Designing a nanobody against 2-iminobutanoate/2-iminopropanoate deaminase from Hyphomicrobiales

Target sequence: MREVMSHKNGPVKFYSDVVKAKGTFLFLAGQVAQHADGSWAEGFEAQTELALTNLKKTLDLAGATIDDIVKVSVFMSDTRYGDIFNRIYGRVFTENKPVRTRIQCGLLAPECLIEIDVIAVVDSE

Starting nanobody, numbered sequentially along the chain: EVQLVESGGGLVQTGDSLRLSCAASGSTSGIDTSAWFRQAPGKQRELVARVFKDGKTRYADFAKVRFTISRDTAKQTVYLQMSSLRPEDTAVYYCAVDIGLTTYWGQGTQVTVSS

In silico complex, binder last:
């Protein structure tokens, strides 16, 4: 069971202010924009798309989907990527949106422009 | 691009059964999951059941006993068999499919369960 909550007088946002959830918690490792062969997507837009695709594949491993995500933490290398990220993100997270934190920081591979860390919740088995 | 058409909704009585159908057309080969959601008046849209490409299924807690999702790949159709219906099952039921990172939604079919 999941309920999203937001401040009533605020603008439409890419995230909910609170997500209340009950069930089995899934903690995923950070997702980066590497293909299976270890090569990197080139450019922030392509890396965001691939990181999200890798996120979806990792969720599939646990029998979960993007819809099950309750919290997203985003680590990106440059503050100027914020609007590009939101454009892509908003196509993927449309309804009952997870809570979200975004920060600019150094990433631990020179090619890496973005890393995405999520928590998902699914109904108990 | 995928188009989804739900059917099978209607007015039924407590204890009745109902089978919802969702026919998918267009570029259906990329469908990763198919699902049924529902939205009751004044409530958030919630997952009812999901079937994955490999045939695995997942159910919301309220649906585990009374509802069954199934898929006919030849007809590109996903079903929701609902039994022992209760007034609290009254909602608009939506079909959804995931292709890559995109979710496609049907228009919804109304299910109303009277006392």
């Amino acid at each position: 069971m999941r309920e999203v909550m937001s401040h009533k007088n605020g603008p439409v946002k890419f995230y909910s202010d609170v997500v209340k959830a009950k069930g089995t918690f899934l903690f995923l490792a950070g997702q980066v924009a590497q293909h299976a062969d270890g090569s990197w997507a080139e450019g922030f837009e392509a890396q965001t798309e691939l990181a999200l695709t890798n996120l979806k594949k990792t969720l599939d491993l646990a029998g979960a989907t993007i819809d099950d995500i309750v919290k997203v933490s985003v680590f990106m290398s440059d503050t100027r990527y914020g609007d590009i990220f939101n454009r892509i993100y908003g196509r993927v997270f449309t309804e009952n949106k997870p809570v979200r934190t975004r920060i600019q920081c150094g990433l631990l591979a020179p090619e890496c422009l973005i890393e995405i860390d999520v928590i998902a919740v699914v109904d108990s088995e | 691009e995928v188009q989804l058409v739900e059917s099978g909704g209607g007015l039924v009585q407590t204890g009745d059964s109902l089978r919802l159908s969702c026919a998918a057309s267009g570029s259906t080969s990329g469908i990763d999951t198919s699902a049924w959601f529902r939205q009751a008046p004044g409530k958030q849209r919630e997952l009812v059941a999901r079937v994955f490409k490999d045939g695995k299924t997942r159910y919301a807690d309220f649906a585990k006993v009374r509802f069954t999702i199934s898929r006919d790949t030849a007809k590109q159709t996903v079903y929701l068999q609902m039994s022992s219906l209760r007034p609290e099952d009254t909602a608009v039921y939506y079909c959804a499919v995931d292709i890559g990172l995109t979710t496609y939604w049907g228009q919804g079919t109304q299910v109303t369960v009277s006392s």

Every structure and binding outcome here comes from computation, not experiment.

1. Problem: I'm deciding whether to order the D32Y variant. Does it bind better or worse than the starting design? Solution: Far worse, by prediction. In the binder's CDR1, D32 packs against target K56 and forms a salt bridge with it. Tyrosine yields no reliable complex, perhaps because the charge pair is gone. The starting design remains the parent, the best design so far.

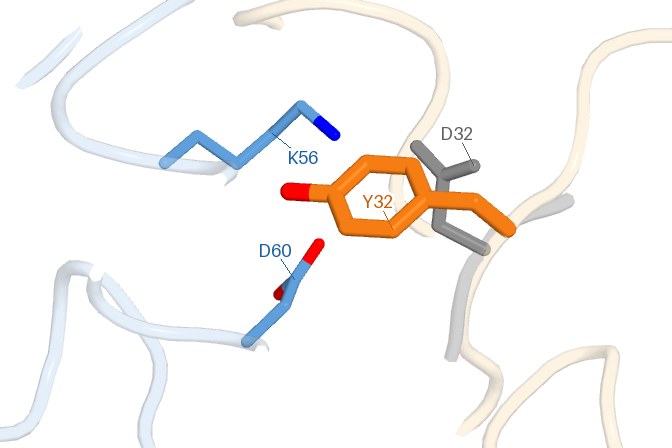
D32Y near target K56 and D60, with the old side chain gray, the new one orange and target residues blue. Dashes in these pictures mark polar contacts in a single prediction; the text goes by what most predictions agree on, which may be fewer bonds.

2. Problem: Would the F52Q variant bind better or worse than the parent? Solution: Much worse in the model. The ring of F52, in CDR2, rests against target G63 and T65. With glutamine the binder finds no convincing placement, suggesting that a flexible polar chain cannot replace that flat surface.

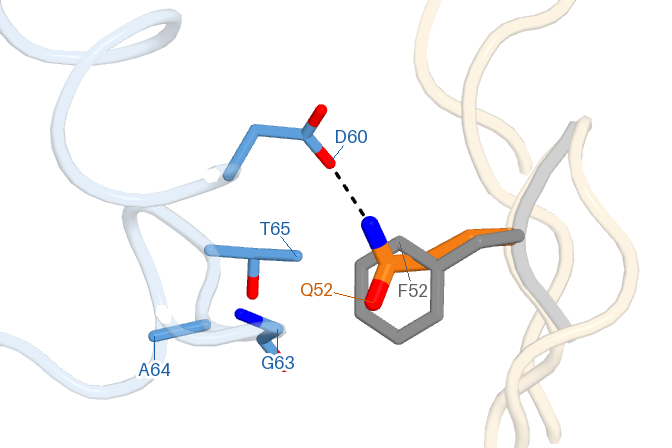
F52Q beside target D60, G63, A64 and T65.

3. Problem: Should R58N be avoided? Solution: Yes, predicted binding drops sharply. R58 in CDR2 hydrogen-bonds to the backbone of target G63 and pairs with target D68. Asparagine leaves the docking uncertain, probably for want of arginine's reach and charge.

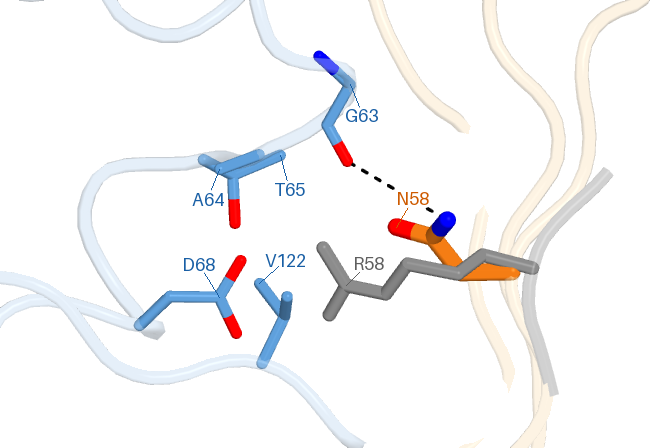
R58N with target G63, T65, D68 and V122.

4. Problem: Do R50K and K56R together make the binder stickier? Solution: Yes, it is predicted to be stickier. In CDR2, K50 keeps arginine's hydrogen bond and packing with target T65 and adds salt bridges to D67 and D68. Binder K56 has no steady partner, whereas R56 engages both the backbone and the carboxylate of target D60. Binder T33 also gains packing against target T65, and binder G100 a backbone hydrogen bond to target K56. Better pairing with acidic residues plausibly helps, though neither substitution can be credited alone. This variant becomes the parent.

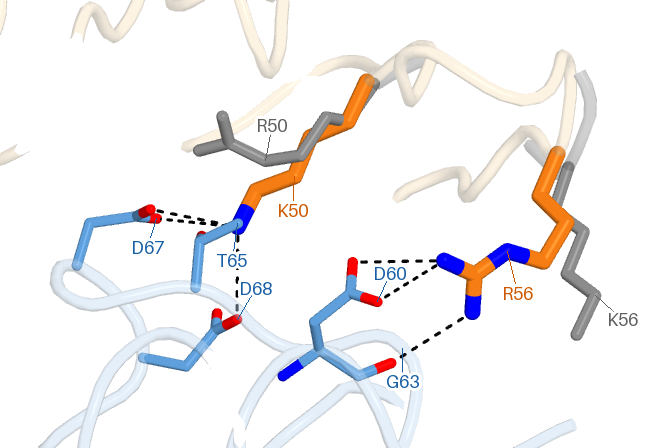
R50K and K56R among target D60, T65, D67 and D68.

5. Problem: Is the R58E variant a stronger binder? Solution: No, it is modelled as far weaker. R58 contacts target G63, D68 and V122 in the parent, while glutamate gives no dependable arrangement. Repulsion from target D68 may compound the loss of arginine.

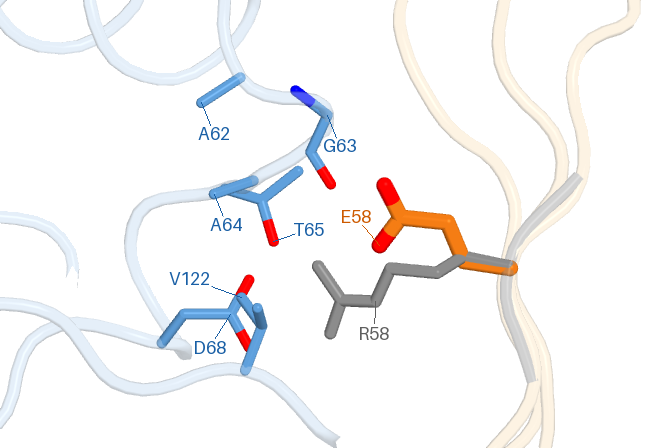
R58E laid onto the parent's pose, near target G63, D68 and V122.

6. Problem: Suppose I order R58M with L101Y. Does binding improve or drop? Solution: It is expected to drop steeply. Methionine cannot make R58's polar contacts, and tyrosine enlarges a CDR3 side chain that nestles against target L52 and V92. No trustworthy complex emerges, and the two effects cannot be separated.

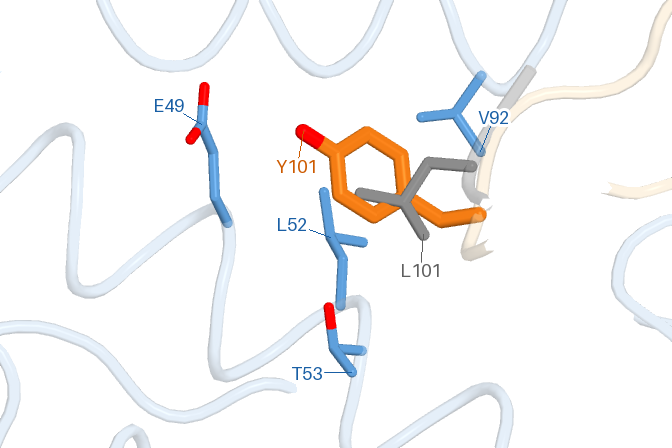
L101Y beside target E49, L52, T53 and V92.

7. Problem: Would Y59A bind better or worse than the parent? Solution: Better, as computed. Tyrosine and alanine alike only graze target D123 from this CDR2 position. Elsewhere, binder F52 gains packing against target A64, and R58 trades its D68 salt bridge for a hydrogen bond to the D123 backbone. Binder D32 and Q44 lose packing against target K56 and V4, respectively. The benefit may be indirect, with the smaller side chain letting its neighbours settle differently. Y59A is carried forward.

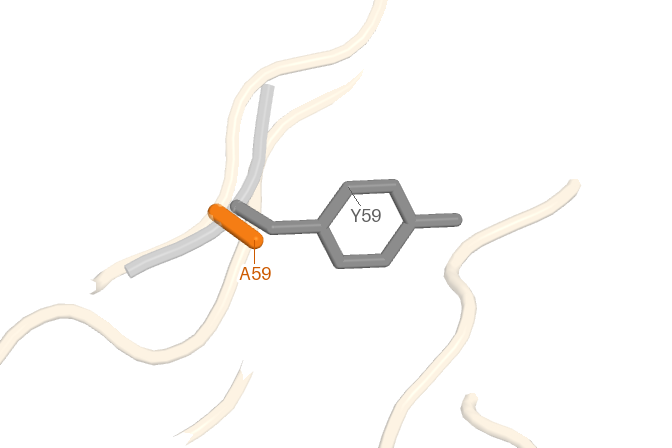
Y59A, with no target residue close enough to be drawn.

8. Problem: Should G100Y be avoided? Solution: Yes, modelled binding falls heavily. This CDR3 position keeps its backbone hydrogen bond to target K56, tyrosine adds a hydrogen bond to target E49, and binder L101 gains packing there too. These contacts do not explain the loss.

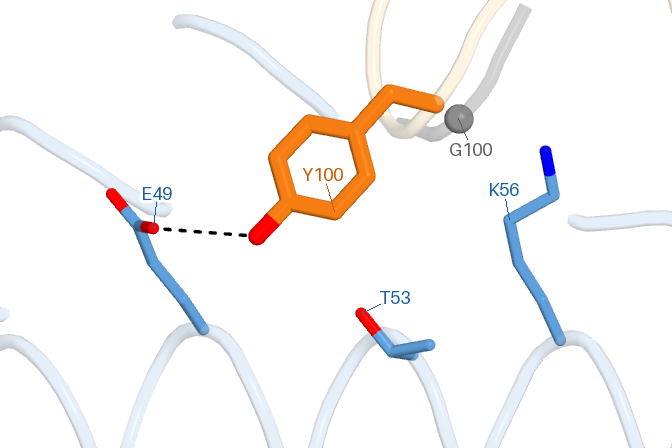
G100Y with target E49, T53 and K56.

9. Problem: Does R56M make the binder stickier? Solution: No, far less sticky by prediction. Arginine's salt bridge and hydrogen bond with target D60 give way to glancing contact with D60 and G63. The hydrogen bonds from binder R58 to target D123 and from binder G100 to target K56 also disappear. Length without charge seems insufficient here.

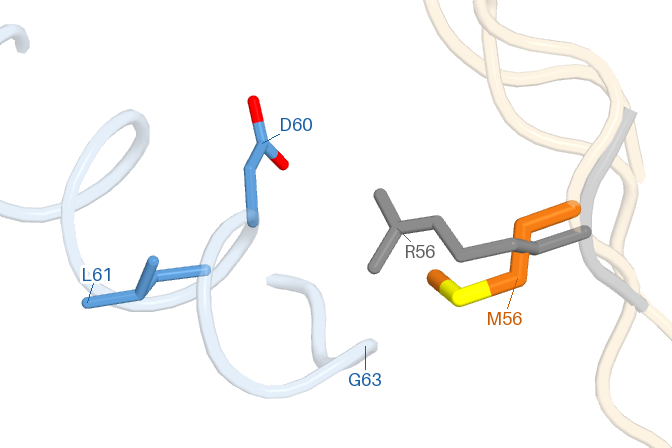
R56M near target D60, L61 and G63.

10. Problem: Is the L101V variant a stronger binder? Solution: No, it is predicted to be weaker. Valine retains leucine's packing against target L52 and V92 and adds K56 and I66, but binder G100 loses its backbone hydrogen bond to target K56. The shorter, beta-branched side chain may shift the loop.

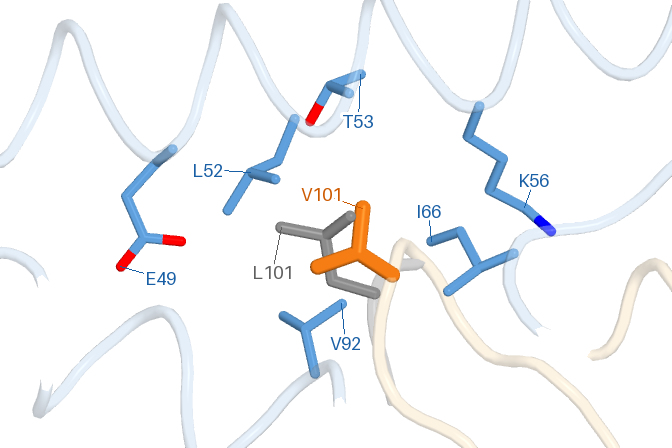
L101V among target L52, K56, I66 and V92.

11. Problem: I'm considering an order for R56N. Does it bind better or worse than the parent? Solution: Far worse in the model. Asparagine loses the hold on target D60 and finds no lasting partner. Binder Q44 regains target V4 and R58 regains D68, but F52 loses A64, R58 loses its bond to D123, and G100 its bond to K56. A short neutral side chain apparently cannot anchor this part of CDR2.

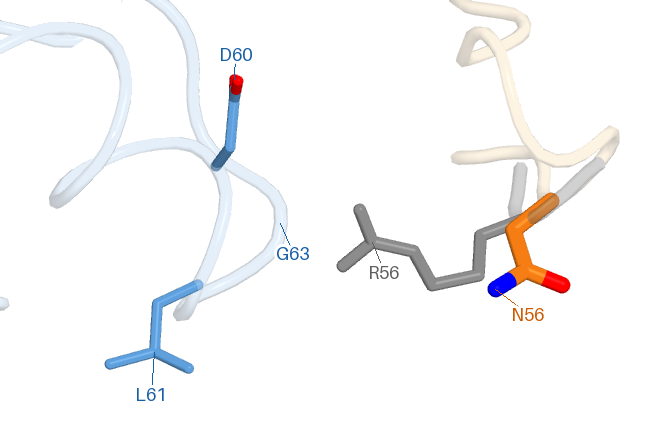
R56N near target D60, L61 and G63.

12. Problem: Would F52E with R58F bind better or worse than the parent? Solution: Much worse, according to the prediction. F52 covers target G63, A64 and T65, while R58 bonds to the G63 and D123 backbones and lies against V122. The variant has no well-defined binding mode. Lost packing, lost hydrogen bonds or extra negative charge could each contribute.

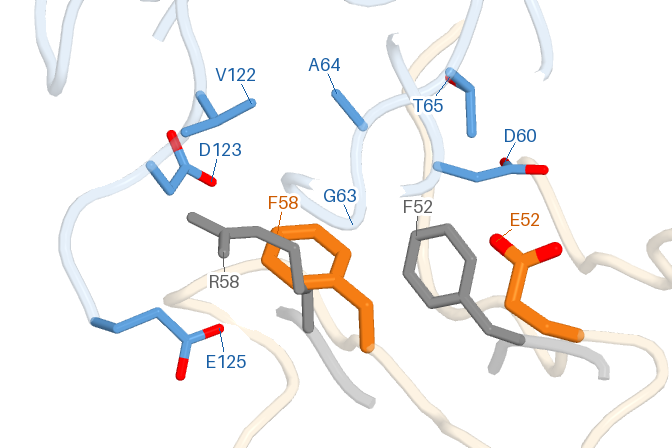
F52E and R58F with target G63, A64, T65, V122 and D123.

13. Problem: Should the pair T33I and L101G be avoided? Solution: Yes, computed binding plunges. In the parent, T33 of CDR1 touches target T65, and L101 meets target L52 and V92. The variant cannot be placed reliably. Removing leucine's hydrophobic side chain is a plausible cause, but the bulkier isoleucine may also matter.

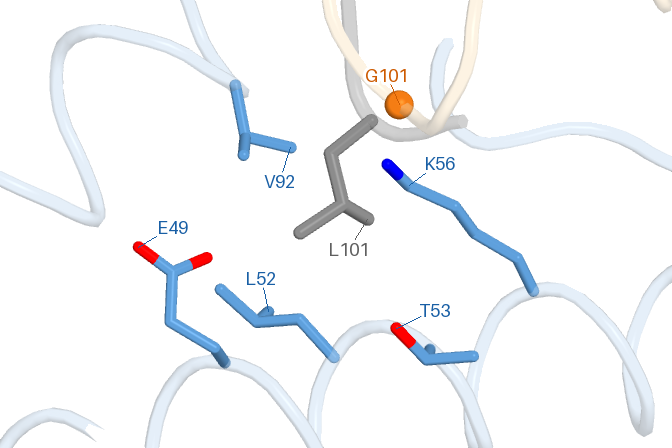
L101G beside target E49, L52, K56 and V92.

14. Problem: Does F52T make the binder stickier? Solution: No, it is expected to be much less sticky. Threonine gives up the ring's packing across target G63, A64 and T65 and merely brushes D60. Binder R58 recovers its salt bridge to target D68 but loses its bond to D123. As with glutamine, a broad nonpolar face seems to be what is missing.

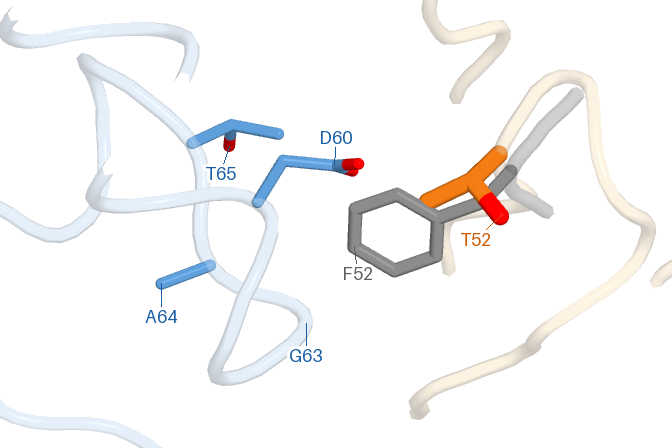
F52T beside target D60, G63, A64 and T65.

15. Problem: Is the R56E variant a stronger binder? Solution: No, its predicted binding is far weaker. Glutamate makes no stable contact where arginine holds target D60. Binder Q44 regains target V4, but R58 and G100 again lose their bonds to target D123 and K56. Repulsion may contribute, although the neutral replacements suggest that losing arginine is damaging enough.

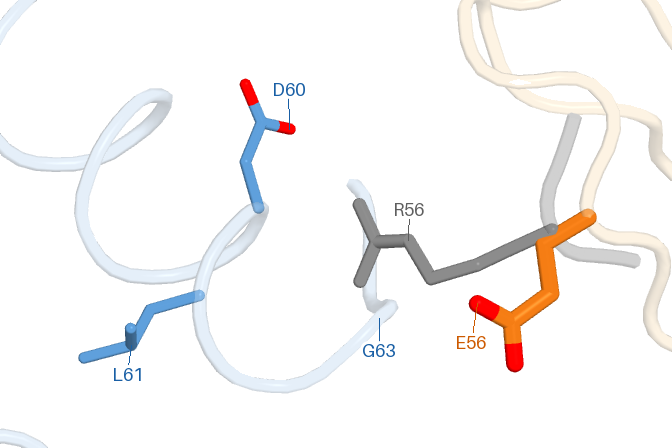
R56E near target D60, L61 and G63.

16. Problem: If I order R56T with R58W, should I expect better or worse binding? Solution: Expect far worse. The substitutions remove the arginines that bond to target D60, G63 and D123, and the model settles on no credible complex. This fits the single substitutions at both positions, without showing which matters more.

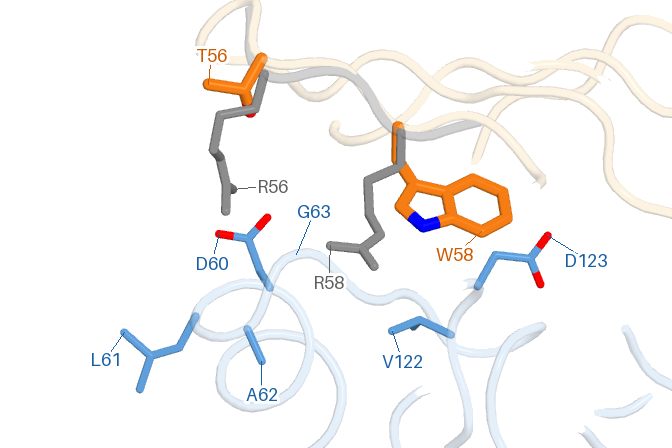
R56T and R58W laid onto the parent's pose, near target D60, G63, V122 and D123.

17. Problem: Would T103K bind better or worse than the parent? Solution: Far better, by prediction. T103 in CDR3 has no consistent target contact, whereas lysine forms a salt bridge with target D67. Binder K50 gives up its own bridge to D67, binder D98 comes close to that like charge, and R58 gains a hydrogen bond to the target A62 backbone. The new positive charge probably suits this acidic patch and may offset repulsion from D98. This variant becomes the parent.

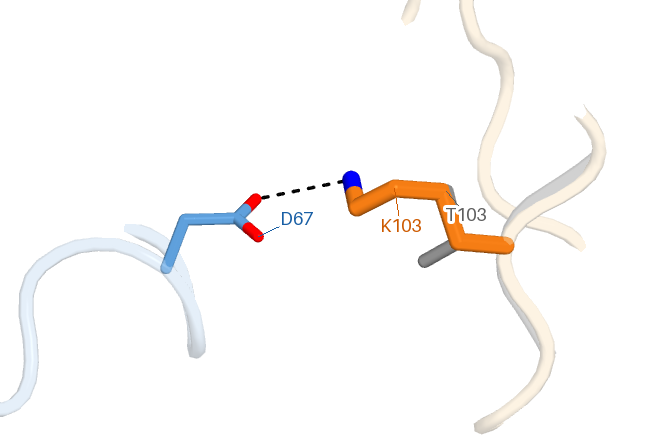
T103K with target D67.

18. Problem: Should L101K be avoided? Solution: Yes, modelled binding drops. Lysine preserves packing against target L52 and V92, adds a salt bridge and other contacts with E49, and hydrogen-bonds to T53. Yet binder G100 loses its bond to target K56, as it does with valine. That loss, or the cost of partly burying a charge, may outweigh the gains.

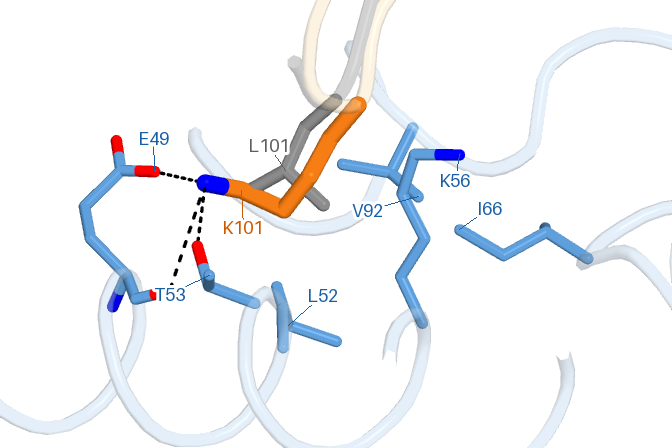
L101K among target E49, L52, T53, K56 and V92.

The best design is variant 17, carrying R50K, K56R, Y59A and T103K. Its interface is confidently modelled, and it is predicted to bind far better than the starting nanobody.

Final sequence: EVQLVESGGGLVQTGDSLRLSCAASGSTSGIDTSAWFRQAPGKQRELVAKVFKDGRTRAADFAKVRFTISRDTAKQTVYLQMSSLRPEDTAVYYCAVDIGLTKYWGQGTQVTVSS

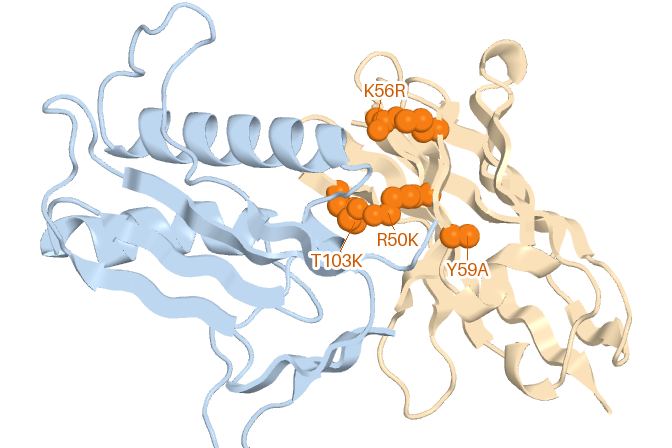
The whole final complex, with the target pale blue, the binder pale orange and side chains that differ from the start as orange spheres.

The predictions favor long, positive binder side chains facing the target's acidic residues: K50 at D68, R56 at D60, K103 at D67, and R58 at E125, with that arginine also bonding to the target backbone. They favor the reverse pairing where binder D32 meets target K56. For packing, they prefer the F52 ring over target G63 to T65 and L101 against target L52 and V92, supported by small residues at binder positions 59 and 100.

They disfavor neutral or acidic replacements at binder positions 56 and 58, polar ones at 52, and tyrosine at 32 or 100. Extra contacts at positions 100 and 101 bring no predicted benefit, so glycine and leucine remain the favored pair there.